Target, a tail protein from a viral metagenome (possibly a single domain of it): MITDDDIKEITECFVEIVNKTGELETITGSYKDKRSLAIQIVGTMISTGFIIDDGKLRMLNDGVDKPTIKVTMDKNTYWGVLNSTNSGLARAKIFTGVFTEESIMVSPLPGIGGGMLHIENVIQIFDIIAKQVMG

Starting design, an 82-residue minibinder: MTREEAVEELVSIISNLPPEIREDLLFLLRFVVSTLTEVVDDEEVVEALEDFLEGVREYARTGDEEELDAILDVVAEYIAAL

Backbone model:
């Protein structure tokens, strides 16, 4: 059973891992607007999440940070994505979580012609994590 | 058709679409290829690309926003089946 403290500690590790790669800076540097995307993990007693700030991740300060894009999932969904056996299945879980199962909520709502790149950013963050963890 | 032929035609059509639609459809193309290649065989990847291409052709022909929703539904069906 994964605890709220475990989720927070793992997330802090992932923030550090993603930032060390520099890949998120490259990805977000091509955007023509300044967007802030936050991923909030719900269903926990301890507030947990992370936010993209100027091409780097930091822990989300819930109630203070005002992201332009907010992605919300419960800890079981979050853990399920992290424990996927390959990158394709992880990406599939994210996509179906948003568009089919509604287990991942995105605000503003994504669709073709507005907001699909938010889903790409979520996928890219998890891909960077998976690449470092799995090797 | 081959995977390469489907991708080339998709890129060609998508490149002529309005920027916001173009960017999102290019994401879907990258997503479909990268995700399915890791999970299913090449024949199934090509099948998904052909269905995606059919939807993109129809949108390019009609300009109807309903076709964009249909494209997303087609992709979602392939992904949900994994």

All structures and changes in binding described here were predicted by computation, not measured.

## Trial 1: F31Y

F31Y, in the binder's helix 2, made a far poorer predicted binder than the starting design, the initial template. F31 had rested against target R91, F95 and I123. Tyrosine kept those neighbours and added hydrogen bonds to the backbone of R91 and A92. The contacts alone did not explain the loss, though the hydroxyl may have been costly to fit into this largely nonpolar site.

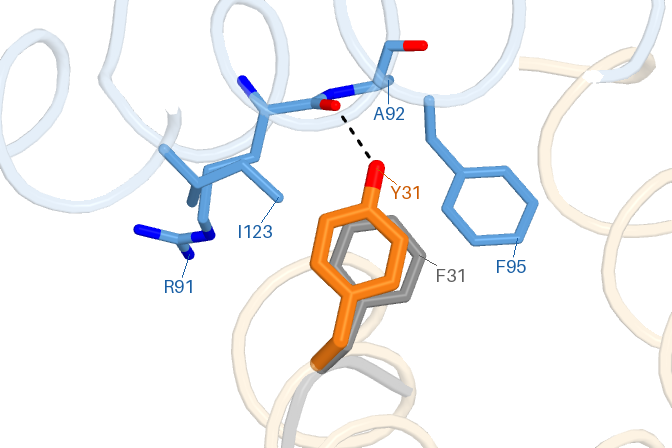
F31Y beside target R91, A92, F95 and I123, with the old side chain gray, the new one orange and target residues blue. Throughout, dashed lines are the polar contacts of just the one model drawn; the text goes by what most predictions agree on, which may be fewer bonds.

## Trial 2: L28S

With L28S, the modelled interface deteriorated sharply. L28, also in helix 2, had leaned on target F95, whereas serine only grazed target I112 and M116. Binder D24 gained backbone hydrogen bonds to the target, but these probably could not repay the loss of nonpolar bulk beside the aromatic ring.

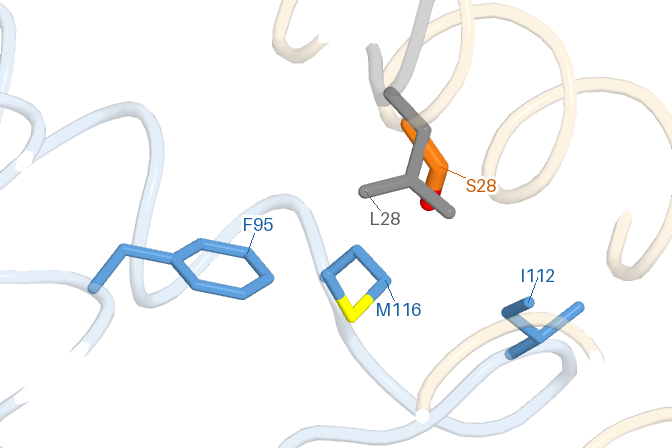
L28S with target F95, I112 and M116.

## Trial 3: F27N

F27N scored far below the template in predicted binding. The phenylalanine had spread across target M116, I119, E120 and I123, and with asparagine the binder could not be placed reliably. A small polar amide was presumably a poor cover for this mostly hydrophobic stretch of helix.

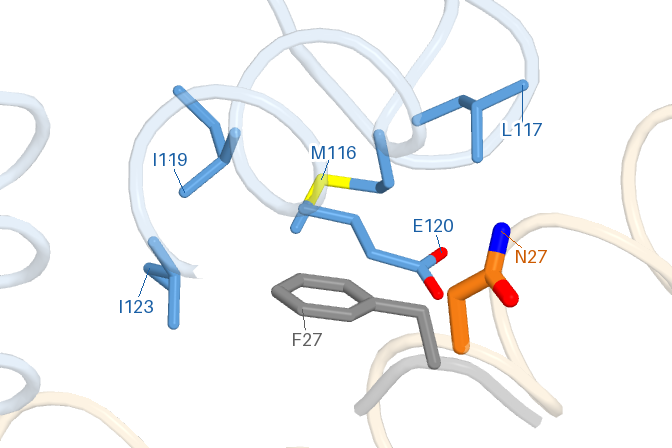
F27N with target M116, L117, I119, E120 and I123.

## Trial 4: I21N, D24I, F31G and A76S

Together, I21N, D24I, F31G and A76S gave a much poorer predicted binder. In the template, I21 touched target I112, D24 hydrogen-bonded to the target's glycine-rich loop, F31 met target F95, and A76 lay at the margin. The variant had no dependable pose. Both nonpolar packing and hydrogen bonding were probably disturbed, but no single edit could be blamed.

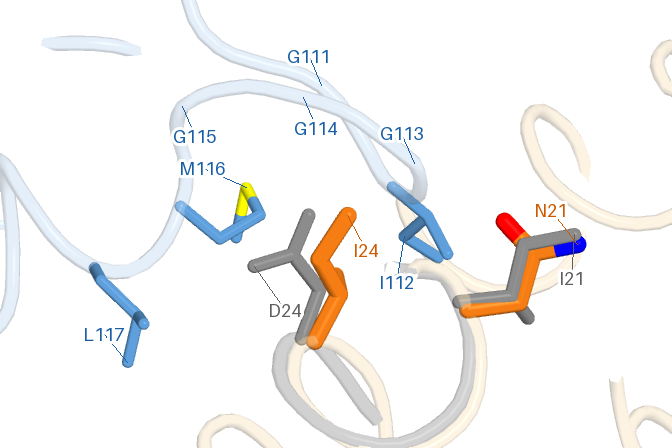
D24I and I21N, laid onto the template's pose, beside target G111 through L117.

## Trial 5: D24Y

The modelled interface deteriorated with D24Y. Aspartate had hydrogen-bonded to the backbone of target G113 and G114. Tyrosine lay against target G111, I112 and M116 without those bonds, and binder L25 and I71 lost touch with I112. Glycines leave backbone NH groups accessible, which likely suited a compact carboxylate better than a ring.

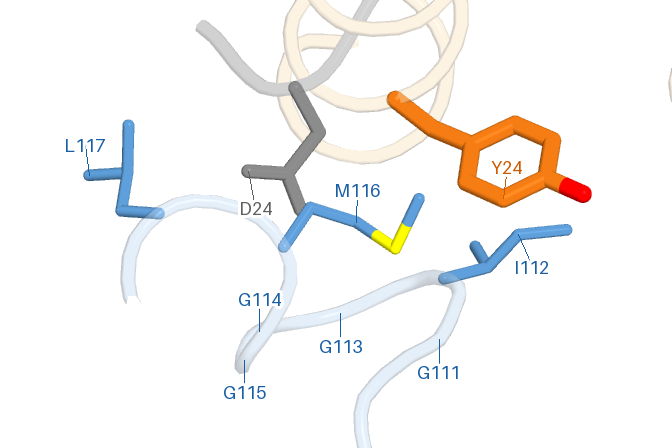
D24Y beside target G111 through L117.

## Trial 6: I79E

I79E, in helix 4, produced a far poorer predicted binder. Isoleucine had sat against target A92, F95 and T96, and glutamate left the binding position uncertain. That patch offered no positive partner, so burying a carboxylate there was probably expensive.

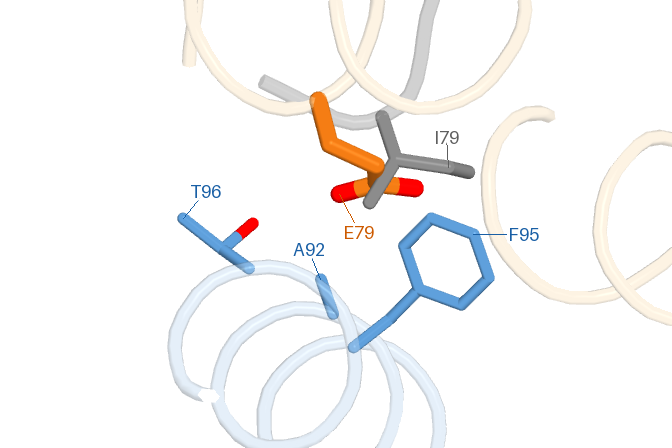
I79E with target A92, F95 and T96.

## Trial 7: F27H, F31Y, V75I and A76M

The combination of F27H, F31Y, V75I and A76M scored well below the template in predicted binding. Binder F27 had covered target M116 and I119, while F31, V75 and, marginally, A76 bordered target F95. No trustworthy pose emerged. F31Y had been damaging alone and may have contributed, but the other effects could not be separated.

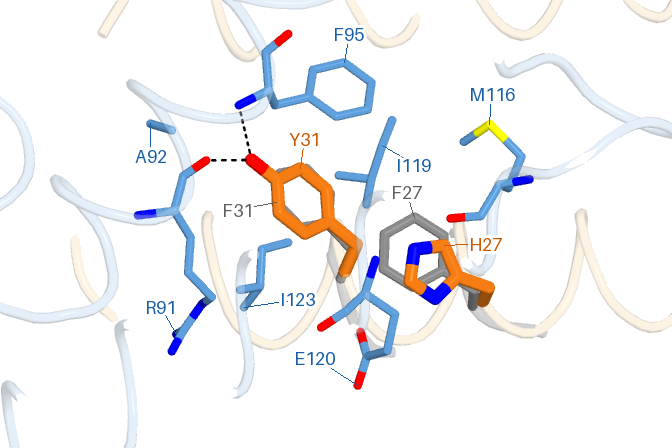
F27H and F31Y with target R91, A92, F95, M116, I119, E120 and I123.

## Trial 8: E20Q, L25A, F27I and F31W

With E20Q, L25A, F27I and F31W, the modelled interface deteriorated severely. Binder E20 and L25 had touched target G113 and I112 respectively, and both phenylalanines had reached target I123. The variant's placement was unreliable. Smaller side chains at 25 and 27 with a larger one at 31 may have spoiled the fit.

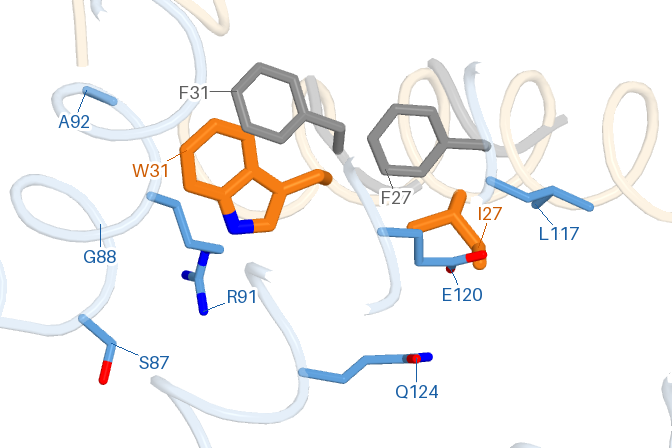
F31W and F27I, laid onto the template's pose, with target S87, G88, R91, A92, L117, E120 and Q124.

## Trial 9: R30L

R30L was a much poorer predicted binder. Arginine had formed a salt bridge with target E120, which leucine could not supply, and the complex was no longer modelled with confidence. The charge pair may have helped hold helix 2 in register.

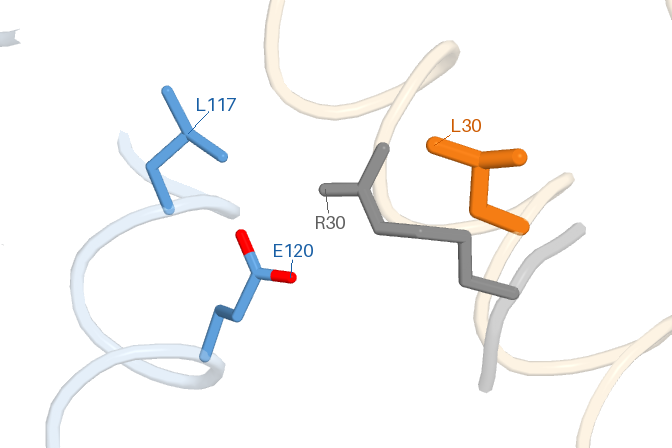
R30L, laid onto the template's pose, near target L117 and E120.

## Trial 10: I71Y

I71Y fell far below the template in predicted binding. Isoleucine had nestled against target I112, but tyrosine found no lasting partner. Binder L72, A76 and A80 gained target contacts while V39 lost target L89, suggesting that the larger ring shifted how the helices sat.

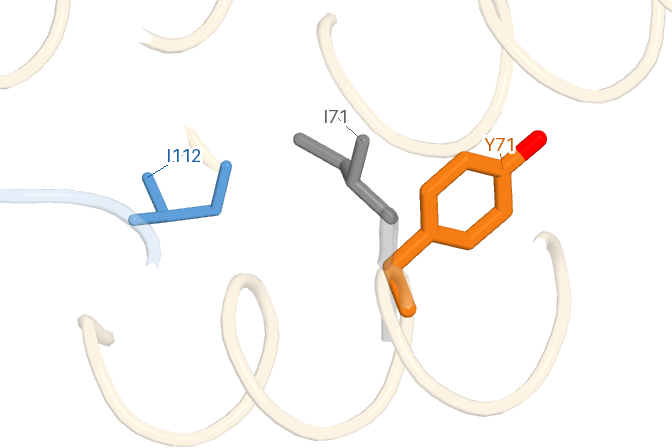
I71Y beside target I112.

## Trial 11: A70D

With A70D, the modelled interface improved, and this variant became the template. Neither alanine nor aspartate at this helix 4 position kept a contact with the target. The contacts therefore left the gain unexplained, although an indirect effect on the binder's helix or surface charge was possible.

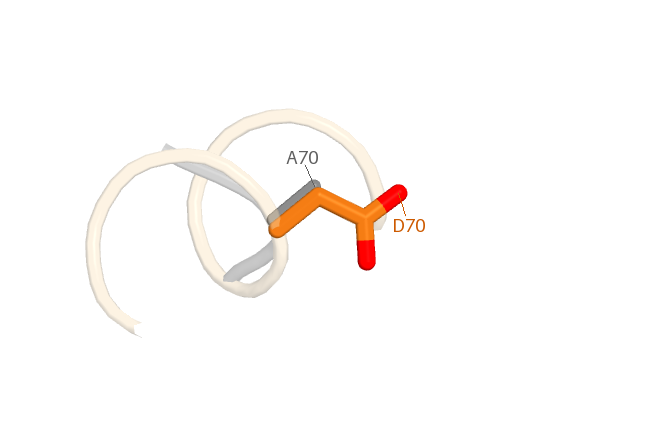
A70D, with no target residue near enough to be drawn.

## Trial 12: V39S

V39S made a poorer predicted binder than the new template. Valine, in helix 2, had fitted against target G88 and L89, whereas serine merely brushed target N86 and L89. Losing the branched nonpolar side chain probably loosened this end of the interface.

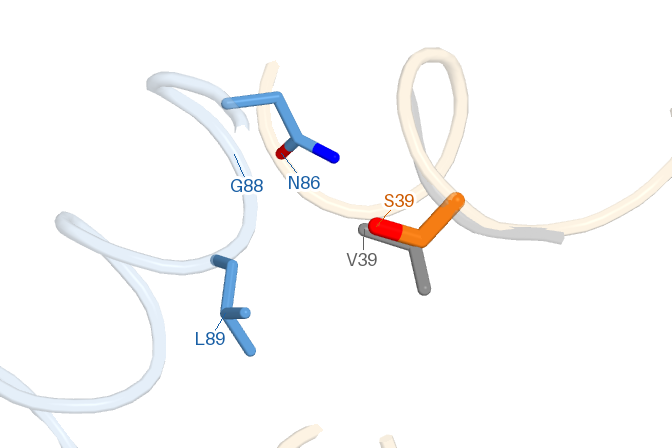
V39S with target N86, G88 and L89.

## Trial 13: T37S, E65R, E66K and I79M

T37S, E65R, E66K and I79M together scored above the template in predicted binding, and all four were carried forward alongside A70D. Positions 37 and 66 stayed clear of the target. Unlike the old glutamate, R65 hydrogen-bonded to the backbone of target I112, while M79 preserved the nonpolar contact with target A92 and F95.

Elsewhere, binder L72 reached target I112 and M116, and binder E38 gained a backbone hydrogen bond with target N86. A firmer hold on the loop around I112 was a plausible benefit, but no edit was tested alone.

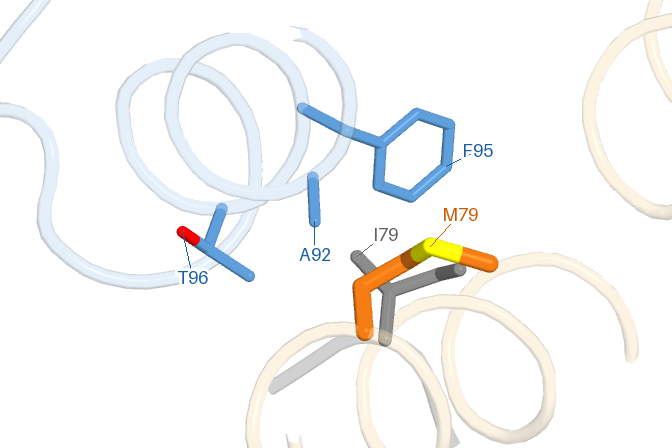
I79M with target A92, F95 and T96.

## Trial 14: D24N

D24N caused the modelled interface to deteriorate. Asparagine still touched target I112 and M116, but traded the hydrogen bonds to target G113 and G114 for one to the I112 backbone. Binder R65 lost its own bond there, and binder E20 left G113. As with D24Y, the loop seemed to prefer a carboxylate, even over an amide of similar size.

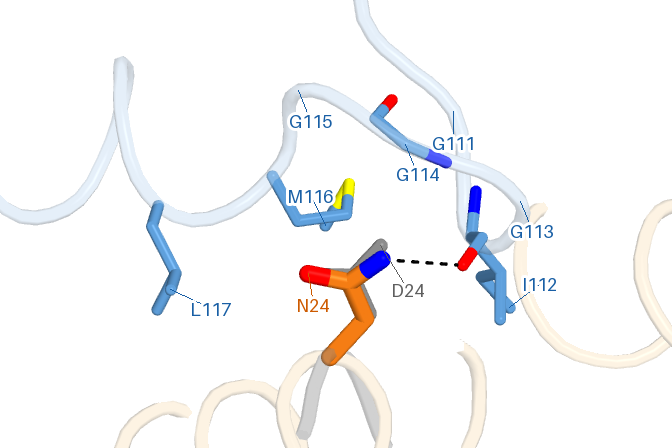
D24N beside target G111 through L117.

## Trial 15: F27Y, F31E, E38N and R65M

Combining F27Y, F31E, E38N and R65M yielded a poorer predicted binder. Y27 gained target L117 but gave up I119 and I123. E31 formed a salt bridge with target R91 and still touched F95 and I123. N38 lost the backbone hydrogen bond with target N86, and M65 lost the one to target I112. The new charge pair apparently did not offset the combined losses.

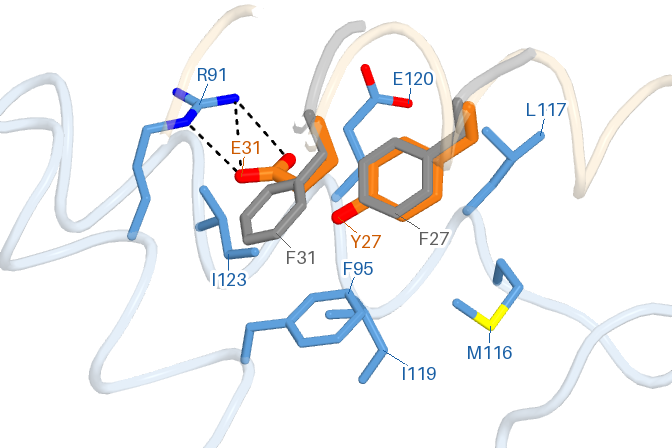
F27Y and F31E with target R91, F95, M116, L117, I119, E120 and I123.

## Trial 16: I21V, F27L, F31T and E38R

The set I21V, F27L, F31T and E38R scored below the template in predicted binding. V21 kept target I112, but L27 reached only target M116 and L117, and T31 exchanged its packing for a hydrogen bond to target E120. R38 added a hydrogen bond to target S87 and a salt bridge with target D127, while approaching the like-charged target R91. Reduced nonpolar coverage and charge repulsion could both have contributed.

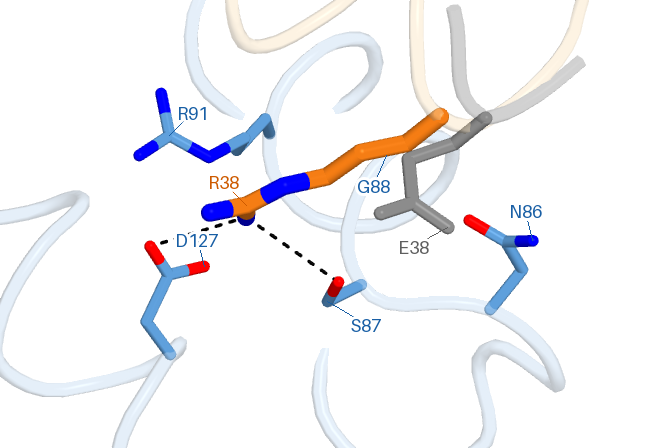
E38R with target N86, S87, G88, R91 and D127.

## Trial 17: F27M, L72F, A76F and L82F

With F27M, L72F, A76F and L82F, the modelled interface deteriorated greatly. In the template, F27 covered the target helix around I119, L72 met target F99, I112 and M116, A76 touched target F95, and L82 skimmed target L89 and A92. The variant could not be positioned with confidence. The added rings may have crowded the interface, though removing F27 could also have mattered.

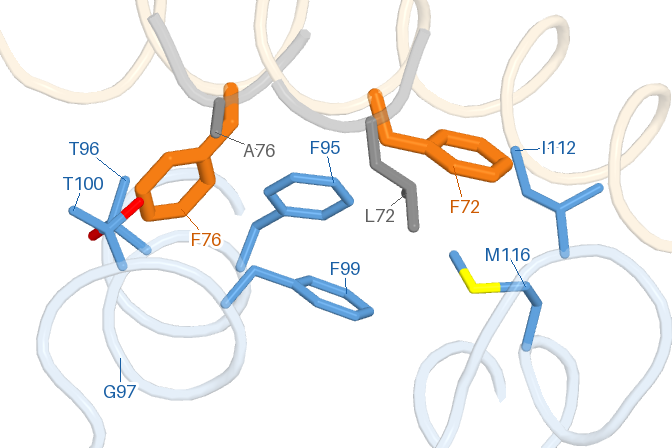
L72F and A76F, laid onto the template's pose, with target F95, T96, G97, F99, T100, I112 and M116.

## The resulting design

The best design came from trial 13 and carried T37S, E65R, E66K, A70D and I79M. It was a better predicted binder than the start, with a confidently modelled interface.

Final sequence: MTREEAVEELVSIISNLPPEIREDLLFLLRFVVSTLSEVVDDEEVVEALEDFLEGVREYARTGDRKELDDILDVVAEYMAAL

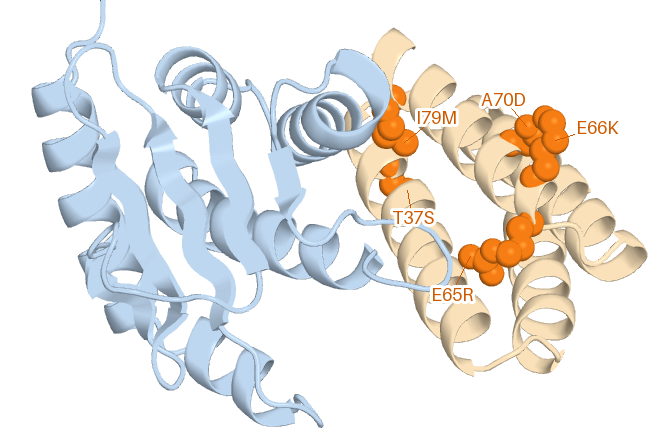
The final complex, with the target pale blue, the binder pale orange and side chains that differ from the start as orange spheres.

## What this target wants

The predictions favored a close nonpolar fit from binder helices 2 and 4. Phenylalanines at 27 and 31 covered the target surface formed by F95, M116, I119 and I123, and every variant that replaced either fared worse. Leucine at 28 and isoleucine or methionine at 79 suited target F95, valine at 39 suited target G88 and L89, and isoleucine at 71 suited target I112.

Among polar residues, the predictions favored aspartate at 24 for the target's G113 and G114 backbone, and arginine at 30 for target E120. Aspartate at 70 helped without touching the target, while arginine at 65 was supported only as part of a group.

They argued against small polar replacements at 27, 28 and 39, a negative charge at 79, and tyrosine at 24, 31 or 71. Extra hydrogen bonds or salt bridges did not rescue variants that gave up the established fit.